Nanobody recognition of an MmcQ/YjbR family protein

The target was an MmcQ/YjbR family DNA-binding protein from Actinomycetes, possibly a single domain of it.

Target sequence: MTAPGIAAYCLGLNGTSEDTPFPRSPGLTVFKVGGRIFAFCALGELPLKISLKCDPDDALRLREAHPAVVPGWHLNKRHWNTVTVGELPARMVRELIEDSYDLVVAGLPKAERLRLDRA

The binder was a nanobody (VHH), and both chains are numbered sequentially, without an antibody numbering scheme.

Starting nanobody: EVQLVESGGGVVQPGGSLRLSCAASGFTFSSFRMYWYRQAAGIERELIASISKSGYTDYVDSVKGRFTISRDNSENTMYLQMNSLRAEDTGLYYCARRNYLVPSRGLDGFYWGQGTLVTVSS

This is the structural model for those sequences.
Amino acid sequence: MTAPGIAAYCLGLNGTSEDTPFPRSPGLTVFKVGGRIFAFCALGELPLKISLKCDPDDALRLREAHPAVVPGWHLNKRHWNTVTVGELPARMVRELIEDSYDLVVAGLPKAERLRLDRA
Amino acid sequence: EVQLVESGGGVVQPGGSLRLSCAASGFTFSSFRMYWYRQAAGIERELIASISKSGYTDYVDSVKGRFTISRDNSENTMYLQMNSLRAEDTGLYYCARRNYLVPSRGLDGFYWGQGTLVTVSS
Repeated sequence: MTAPGIAAYCLGLNGTSEDTPFPRSPGLTVFKVGGRIFAFCALGELPLKISLKCDPDDALRLREAHPAVVPGWHLNKRHWNTVTVGELPARMVRELIEDSYDLVVAGLPKAERLRLDRA
Repeated sequence: EVQLVESGGGVVQPGGSLRLSCAASGFTFSSFRMYWYRQAAGIERELIASISKSGYTDYVDSVKGRFTISRDNSENTMYLQMNSLRAEDTGLYYCARRNYLVPSRGLDGFYWGQGTLVTVSS
């Protein structure tokens, strides 16, 4: 997947937005749903990496199975992985993005989840 | 209420083609990723393709190159063009949308249509 492909996929999920909220890291883009971040990506850097929320048990299994998956850089390492995009099948990267999105949505208040369901 | 209605199933010979439709109502269709699943006899329902709100498509390997998912947001309809059909493609075909009120990744986390039957036989 390419950097434009990552951005297009993240923004193709319901209720999402893009932001660059870190003045000291202006190339670091975040993707949000319900005001909460589900992905971090420095879209202009190579190798292309994306940081994603993950179930803690799945995070450990993914890191053991895939050299491309490491603990989240500057993030809660129990709940976040950093993925080197070019070292995984594109379908697997898309699935990991959707998994992160789903975890964040599941943690939103019920009123926000209803708004997304009705959007 | 969310409603999904599949149509276009039927009986076809191997190598034949069918086009399935999923008519959606009760929600803003253009805002949602949509999915096609299928269920063969004795097998759990399986994902075969998805399409994002902007038209980005994904397929499982077994249908890649033979099936084409598409959507027409002005008609609130998703399509599945199935070419080069094989006996193994026989099954009940469902369209689906995620149910954001049920935080589950299993089948109970989706809204489903009733399905349309595809039979590939001589």

The site on the target combined a helix and loop near the N terminus, from A8 to G15, with a helical face running from R91 to A106 and the C-terminal stretch from R113 to A119. It offered the acidic residues D58, E98, D99, D102 and D117, a basic patch at R91 and R94, and nonpolar surface around Y101, V105, L114 and L116.

All structures and outcomes here were predictions, with no experimental measurement of affinity behind them. Each mutant was made from the best design so far, called the template, and compared with it.

1. R33A and R98H replaced two arginines of the starting nanobody. R33, in CDR1, had rested against target Y9 and formed a salt bridge with target E98, while R98, in CDR3, had paired with target D102. The mutant ranked better and became the template. A33 only grazed target G12, and H98 hydrogen-bonded to target E98. Binder Y35 and Y56 gained packing on target E98 and A8, respectively, and binder Y100 gained a hydrogen bond to target Y101. Removing a bulky arginine may have let these tyrosines settle, but neither edit could be credited alone.

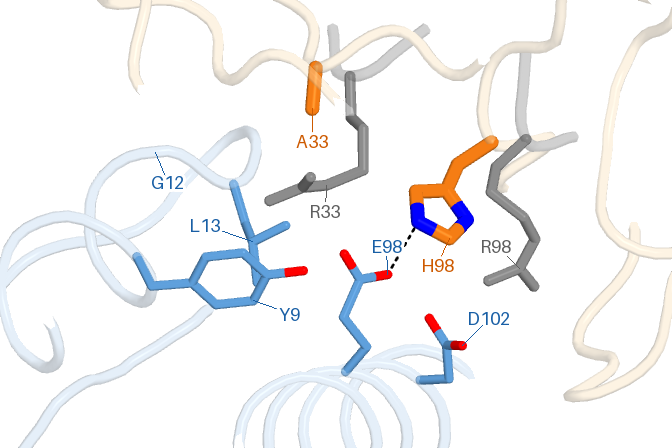
R33A and R98H near target Y9, G12, E98 and D102, with old side chains gray, new ones orange and target residues blue. The close-ups each come from a single predicted structure, whose polar contacts are dashed; the description keeps to bonds found in a majority of the models.

2. Two CDR3 tyrosines were changed by Y100V and Y111N. Y100 had lain against target Y101, V105, L116 and D117, with hydrogen bonds from its side chain and backbone, and Y111 had packed against and hydrogen-bonded to target D117. This mutant scored far below the template. No reliable pose was obtained, so its contacts could not be read. The shorter side chains probably could not fill the space left by one or both rings.

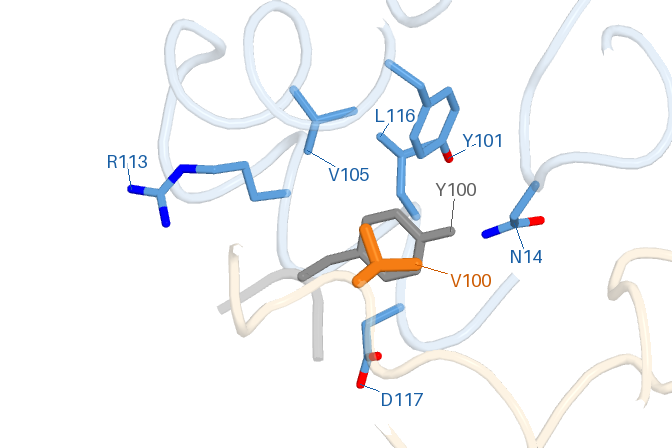
Y100V with target Y101, V105, L116 and D117.

3. In CDR2, K53Y was combined with Y56S. K53 had held target G12 through packing and a hydrogen bond between backbones, and Y56 had covered target A8. The pair ranked far lower. Y53 spread over target L11, G12 and L13 and bonded to the L11 backbone, but S56 made no lasting contact, and binder Y35 lost its hold on target E98. The new ring may have shifted the binder, or the serine may have been too small to support it.

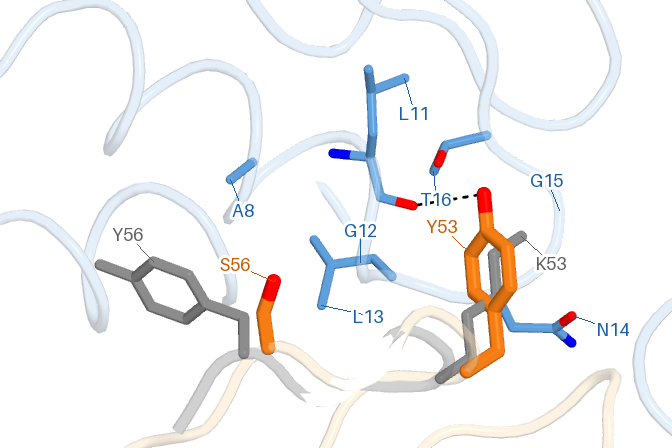
K53Y and Y56S beside target A8 and the stretch from L11 to T16.

4. S31T in CDR1 accompanied R105Y in CDR3. S31 had merely brushed target N14 and A119, whereas R105 had formed salt bridges with target D58 and D99 and leaned on target L103. By the score, the mutant was far inferior, and it could not be placed on the target with confidence. Loss of the positive charge was a plausible cause, although a contribution from the threonine could not be excluded.

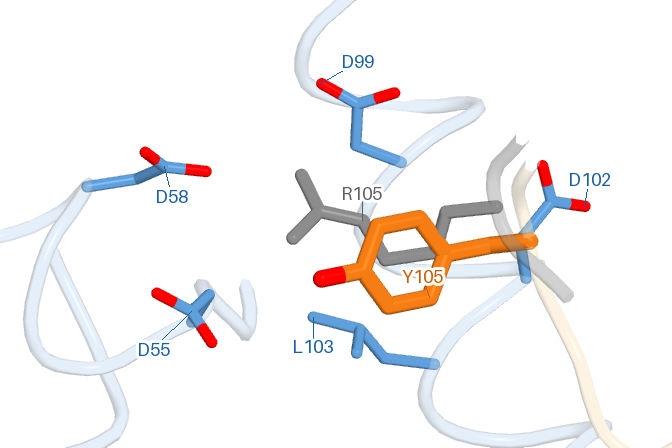
R105Y with target D58, D99, D102 and L103.

5. D58W replaced the binder's CDR2 aspartate, which had lain against target R94 in a salt bridge. The mutant ranked worse. W58 packed against target R91 and hydrogen-bonded to target E95, but binder K64 came close to the like charge of target R91. Binder Y35 and S52 also lost their contacts with target E98 and G12, respectively. A large neutral ring apparently suited this basic patch less well than a small acid.

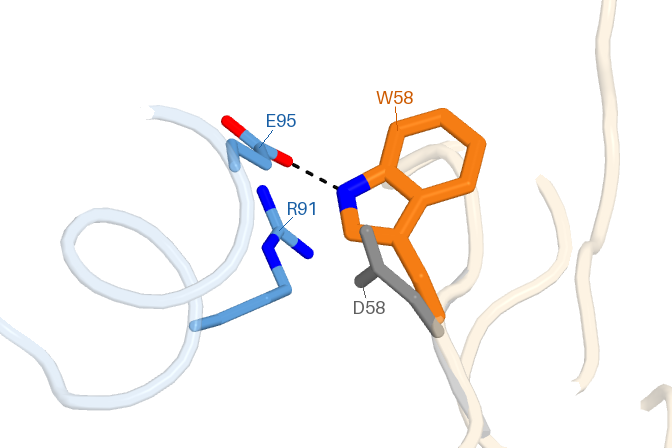
D58W near target R91 and E95, with the old binder laid onto the new pose.

6. F32N and Y111M each removed an aromatic ring. F32, in CDR1, had touched target N14, D117 and A119, and Y111 had been hydrogen-bonded to target D117. The result scored below the template. N32 bonded to the backbone of target A119, while M111 scarcely reached target D117. Binder K53 gained bonds to the target backbone, but binder Y100 lost its bond to target Y101 and its packing on target V105. The new polar contacts seemed a poor exchange for aromatic packing.

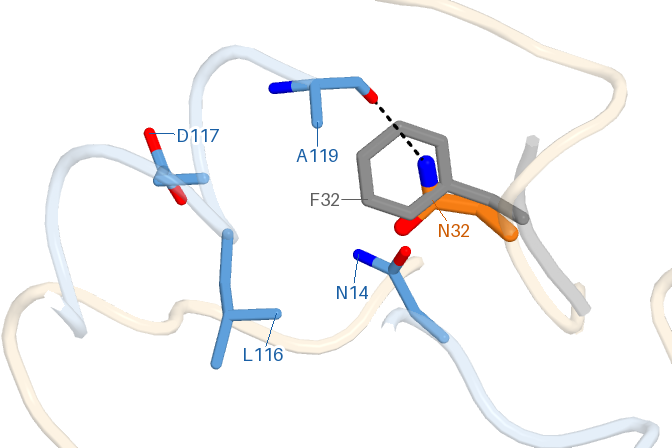
F32N with target N14, L116, D117 and A119.

7. A33M was made together with Y56E. A33 had been in only glancing contact with target G12, and Y56 had rested on target A8. This mutant ranked higher, and both edits were carried forward. M33 packed against target Y9 and L13, while E56 kept the contact with target A8. Methionine probably filled nonpolar space that alanine could not reach, although the glutamate's share of the gain was not separated.

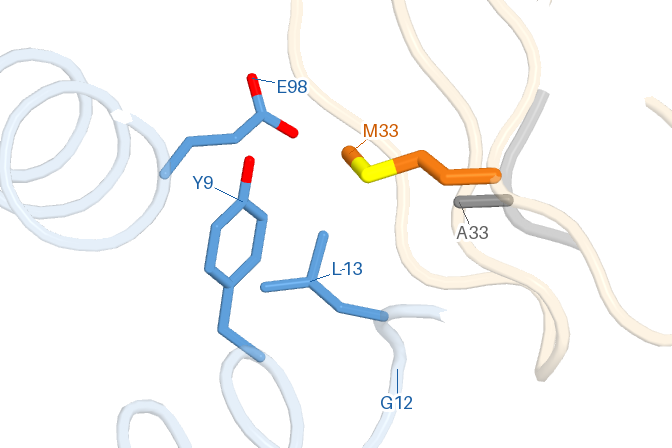
A33M with target Y9, G12, L13 and E98.

8. H98R restored the original arginine in place of a histidine that by now only skimmed target E98, D102 and D117. Superior by the score, this mutant became the template. R98 formed salt bridges with target E98 and D102 and lay against target Y101, so its length and charge appeared well matched to the acidic helix face. This suggested that the first mutant had owed its gain to R33A, though the surrounding sequence had since changed.

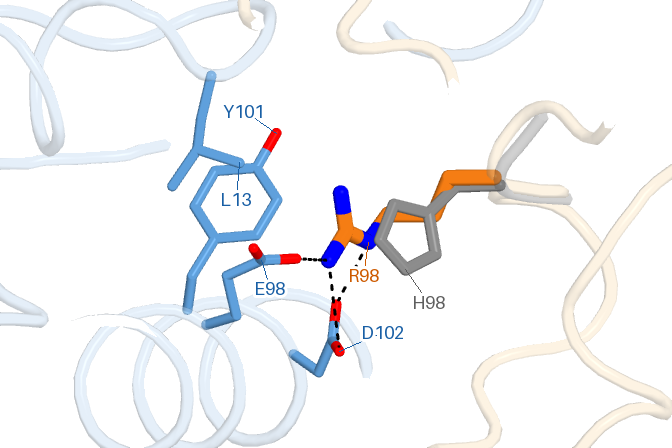
H98R with target E98, Y101 and D102.

9. R98L and L101F were both in CDR3. R98 had bridged target E98 and D102, while L101 had packed against target L114 and D117 and bonded through its backbone to target R113. The mutant ranked far worse. L98 made only faint contacts, F101 retained just the packing on target L114, and binder Y35 no longer pressed on target E98. Placing a hydrocarbon opposite the carboxylates was a likely cost, though both edits may have contributed.

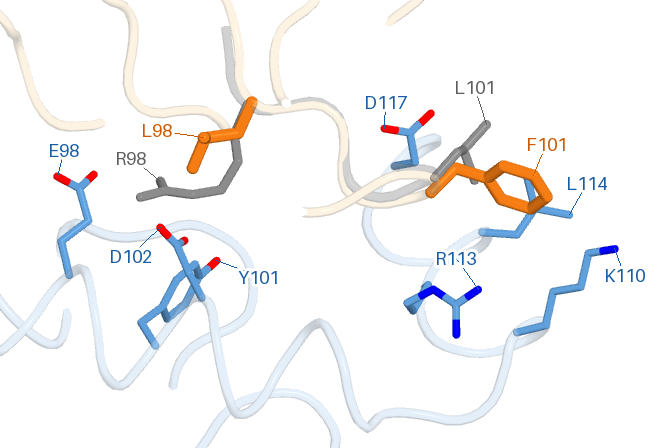
R98L and L101F with target E98, D102, R113, L114 and D117.

10. R105Y was now made alone. In this template the arginine had paired with target D58 and D99 and rested on target D102. The mutant ranked lower. Y105 packed against target D102 and L103, and binder M33 gained contact with target E98, but the salt bridges at position 105 were gone. Packing evidently did not replace charge in this acidic corner, which was consistent with mutant 4.

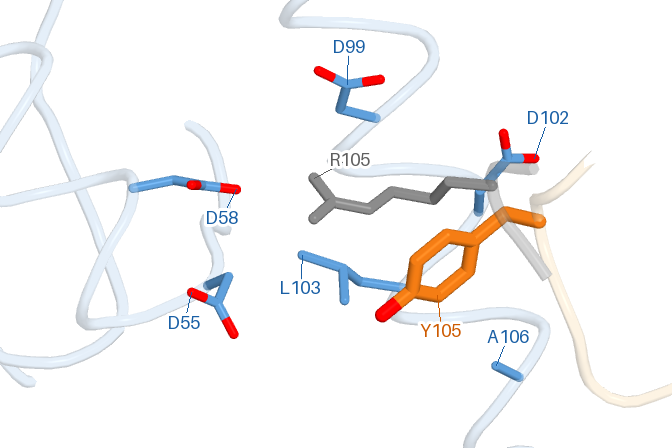
R105Y among target D58, D99, D102, L103 and A106.

11. Y100F removed only the hydroxyl of the tyrosine that had hydrogen-bonded to target Y101 and nestled among target V105, L116 and D117. It scored far below the template. F100 kept the packing and its backbone bond to target D117, and even reached target N14 and R113, but the bond to target Y101 vanished. Binder K53 and D58 also lost some packing. The hydroxyl appeared important, perhaps because it fixed the position of the ring and thereby the loop.

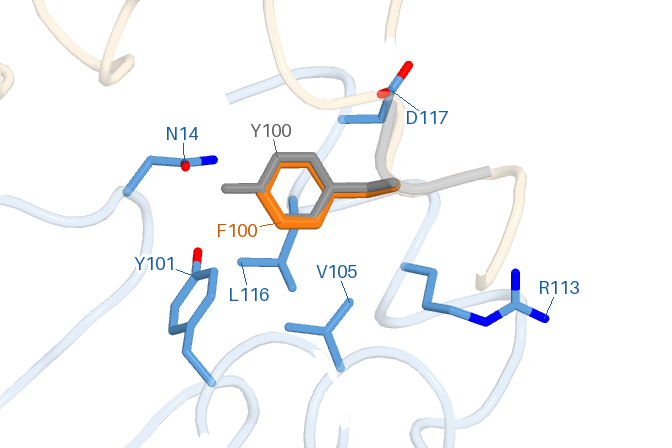
Y100F with target N14, Y101, V105, R113, L116 and D117.

12. D58Q and R97N exchanged charged binder residues for amides. D58 had contacted target R91 and formed a salt bridge with target R94, and R97, in CDR3, had engaged the side chain and backbone of target D117. The mutant was inferior by the score. Q58 still hydrogen-bonded to target R94 and touched target Y9, whereas N97 found no stable partner. Added packing elsewhere presumably failed to offset the loss of one or both ion pairs.

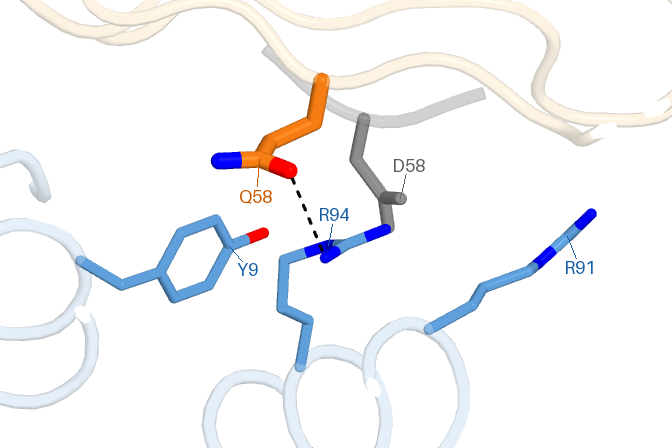
D58Q with target Y9, R91 and R94.

13. D108G removed a CDR3 side chain that had made no persistent contact with the target. The mutant ranked about level with the template, which was retained. G108 likewise stayed clear of the target, suggesting that this position contributed little to recognition.

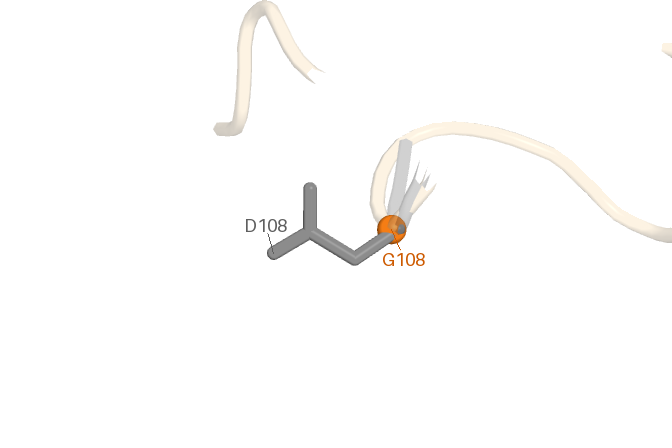
D108G, with no target residue near enough to be drawn.

14. L101F was next made by itself, enlarging the leucine that had sat against target L114 and D117. It ranked worse. F101 kept those contacts and the backbone bond to target R113, and added target K110. However, binder R105 lost its salt bridge with target D99, and binder D58 parted from target R91. The ring may have been accommodated at the expense of the fit elsewhere. The larger drop in mutant 9 implied that R98L had carried its own cost.

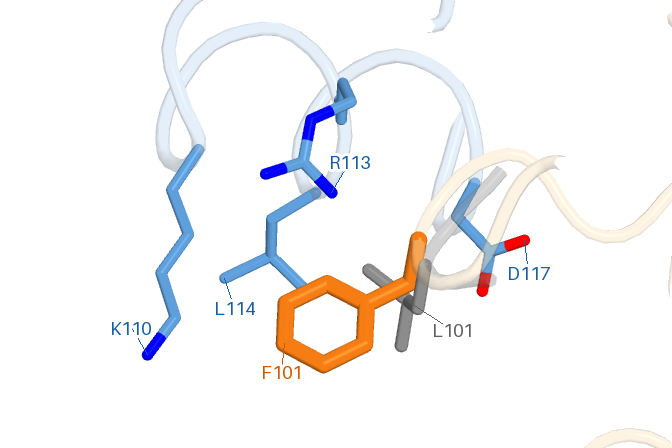
L101F with target K110, R113, L114 and D117.

15. E56V was paired with R98N. E56 had touched target A8, and R98 had spanned target E98 and D102 while lying on target Y101. The combination scored below the template. V56 hardly met target A8 and N98 only grazed target D117, although binder P103 gained packing on target V105. Like histidine and leucine, asparagine probably lacked the reach and charge suited to position 98, but the valine may also have mattered.

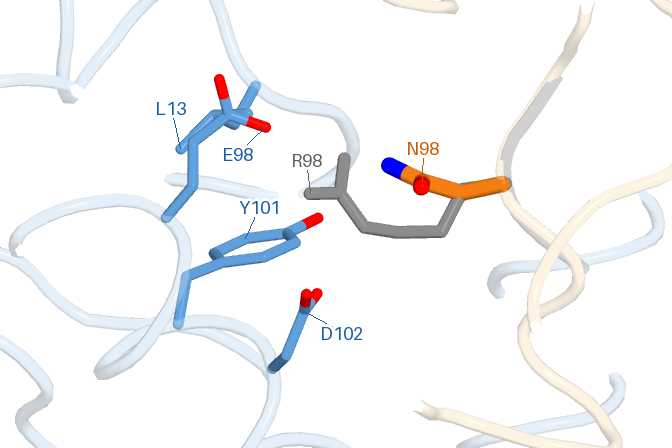
R98N with target E98, Y101 and D102.

16. Y35R in CDR1 came with K53T in CDR2. Y35 had packed against and hydrogen-bonded to target E98, and K53 had lain along target G12 and L13. This mutant ranked lower. T53 kept the backbone bond to target G12 and added a side-chain bond, but no longer touched target L13. R35 formed a salt bridge with target E98, while binder R98 lost its own bridge there and its packing on target Y101. The arginines may have competed for the same carboxylate.

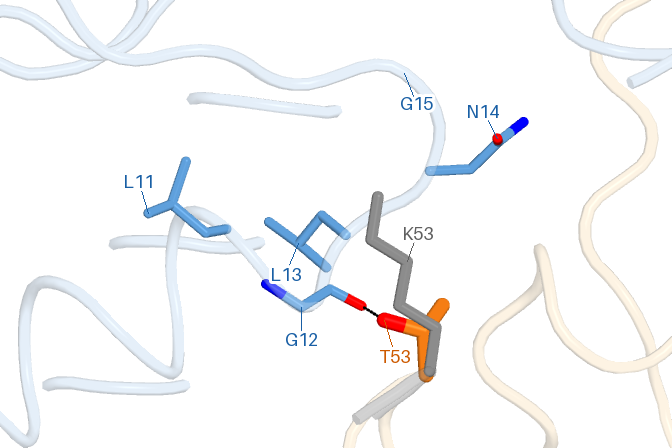
K53T beside target residues L11 to G15.

17. F32Y added a hydroxyl to the ring that had packed against target N14 and A119, and T57G removed a CDR2 side chain that had lightly touched target R94. By the score, the mutant was inferior. Y32 hydrogen-bonded to the target backbone from L116 to A119, and G57 made no steady contact. Binder S52 lost its packing on target G12, binder K53 its backbone bond there, and binder E56 its contact with target A8. Glycine may have loosened CDR2, or the tyrosine may have drawn the binder aside.

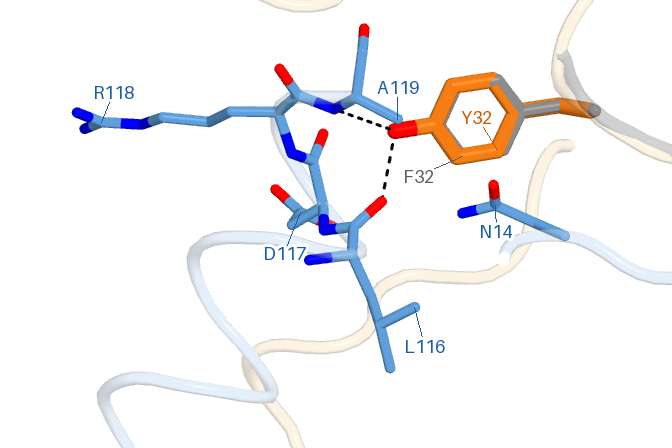
F32Y with target N14 and L116 to A119.

The best design overall was mutant 8, which ranked far better than the starting nanobody. It differed from the start only by R33M and Y56E, since position 98 had returned to arginine.

Final sequence: EVQLVESGGGVVQPGGSLRLSCAASGFTFSSFMMYWYRQAAGIERELIASISKSGETDYVDSVKGRFTISRDNSENTMYLQMNSLRAEDTGLYYCARRNYLVPSRGLDGFYWGQGTLVTVSS

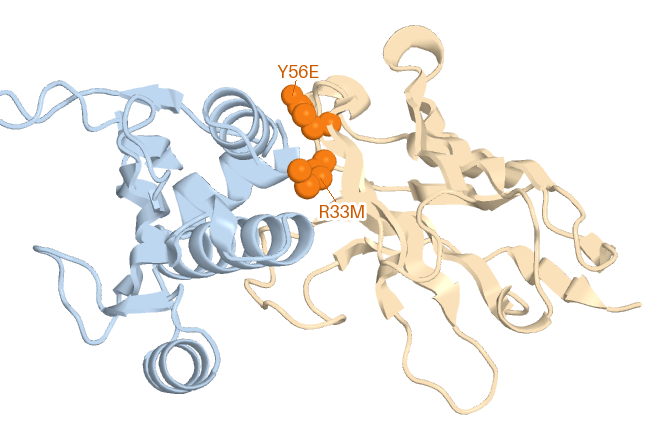
The final complex, with the target pale blue, the binder pale orange and side chains that differ from the start as orange spheres.

The predictions favored a binder that met the target's acidic residues with CDR3 arginines: R98 for target E98 and D102, R105 for target D58 and D99, and, on less direct evidence, R97 for target D117. In the same loop they favored tyrosine at 100, with its hydroxyl bonded to target Y101, and leucine over phenylalanine at 101. Opposite target R91 and R94, the preferred binder residue was the small, acidic D58.

Preferences elsewhere rested on paired edits and were less certain. They pointed to methionine at binder position 33 against target Y9 and L13, phenylalanine at 32, and tyrosines at 35 and 111 for target E98 and D117, respectively. In CDR2 they favored K53 along target G12 and L13, with E56 reaching target A8.

The changes to avoid, by these predictions, were neutralizing the salt bridges of the final interface, removing the hydroxyl of binder Y100, and placing large rings at binder positions 58 or 101. New local contacts often came with a lower rank when established ones elsewhere were lost.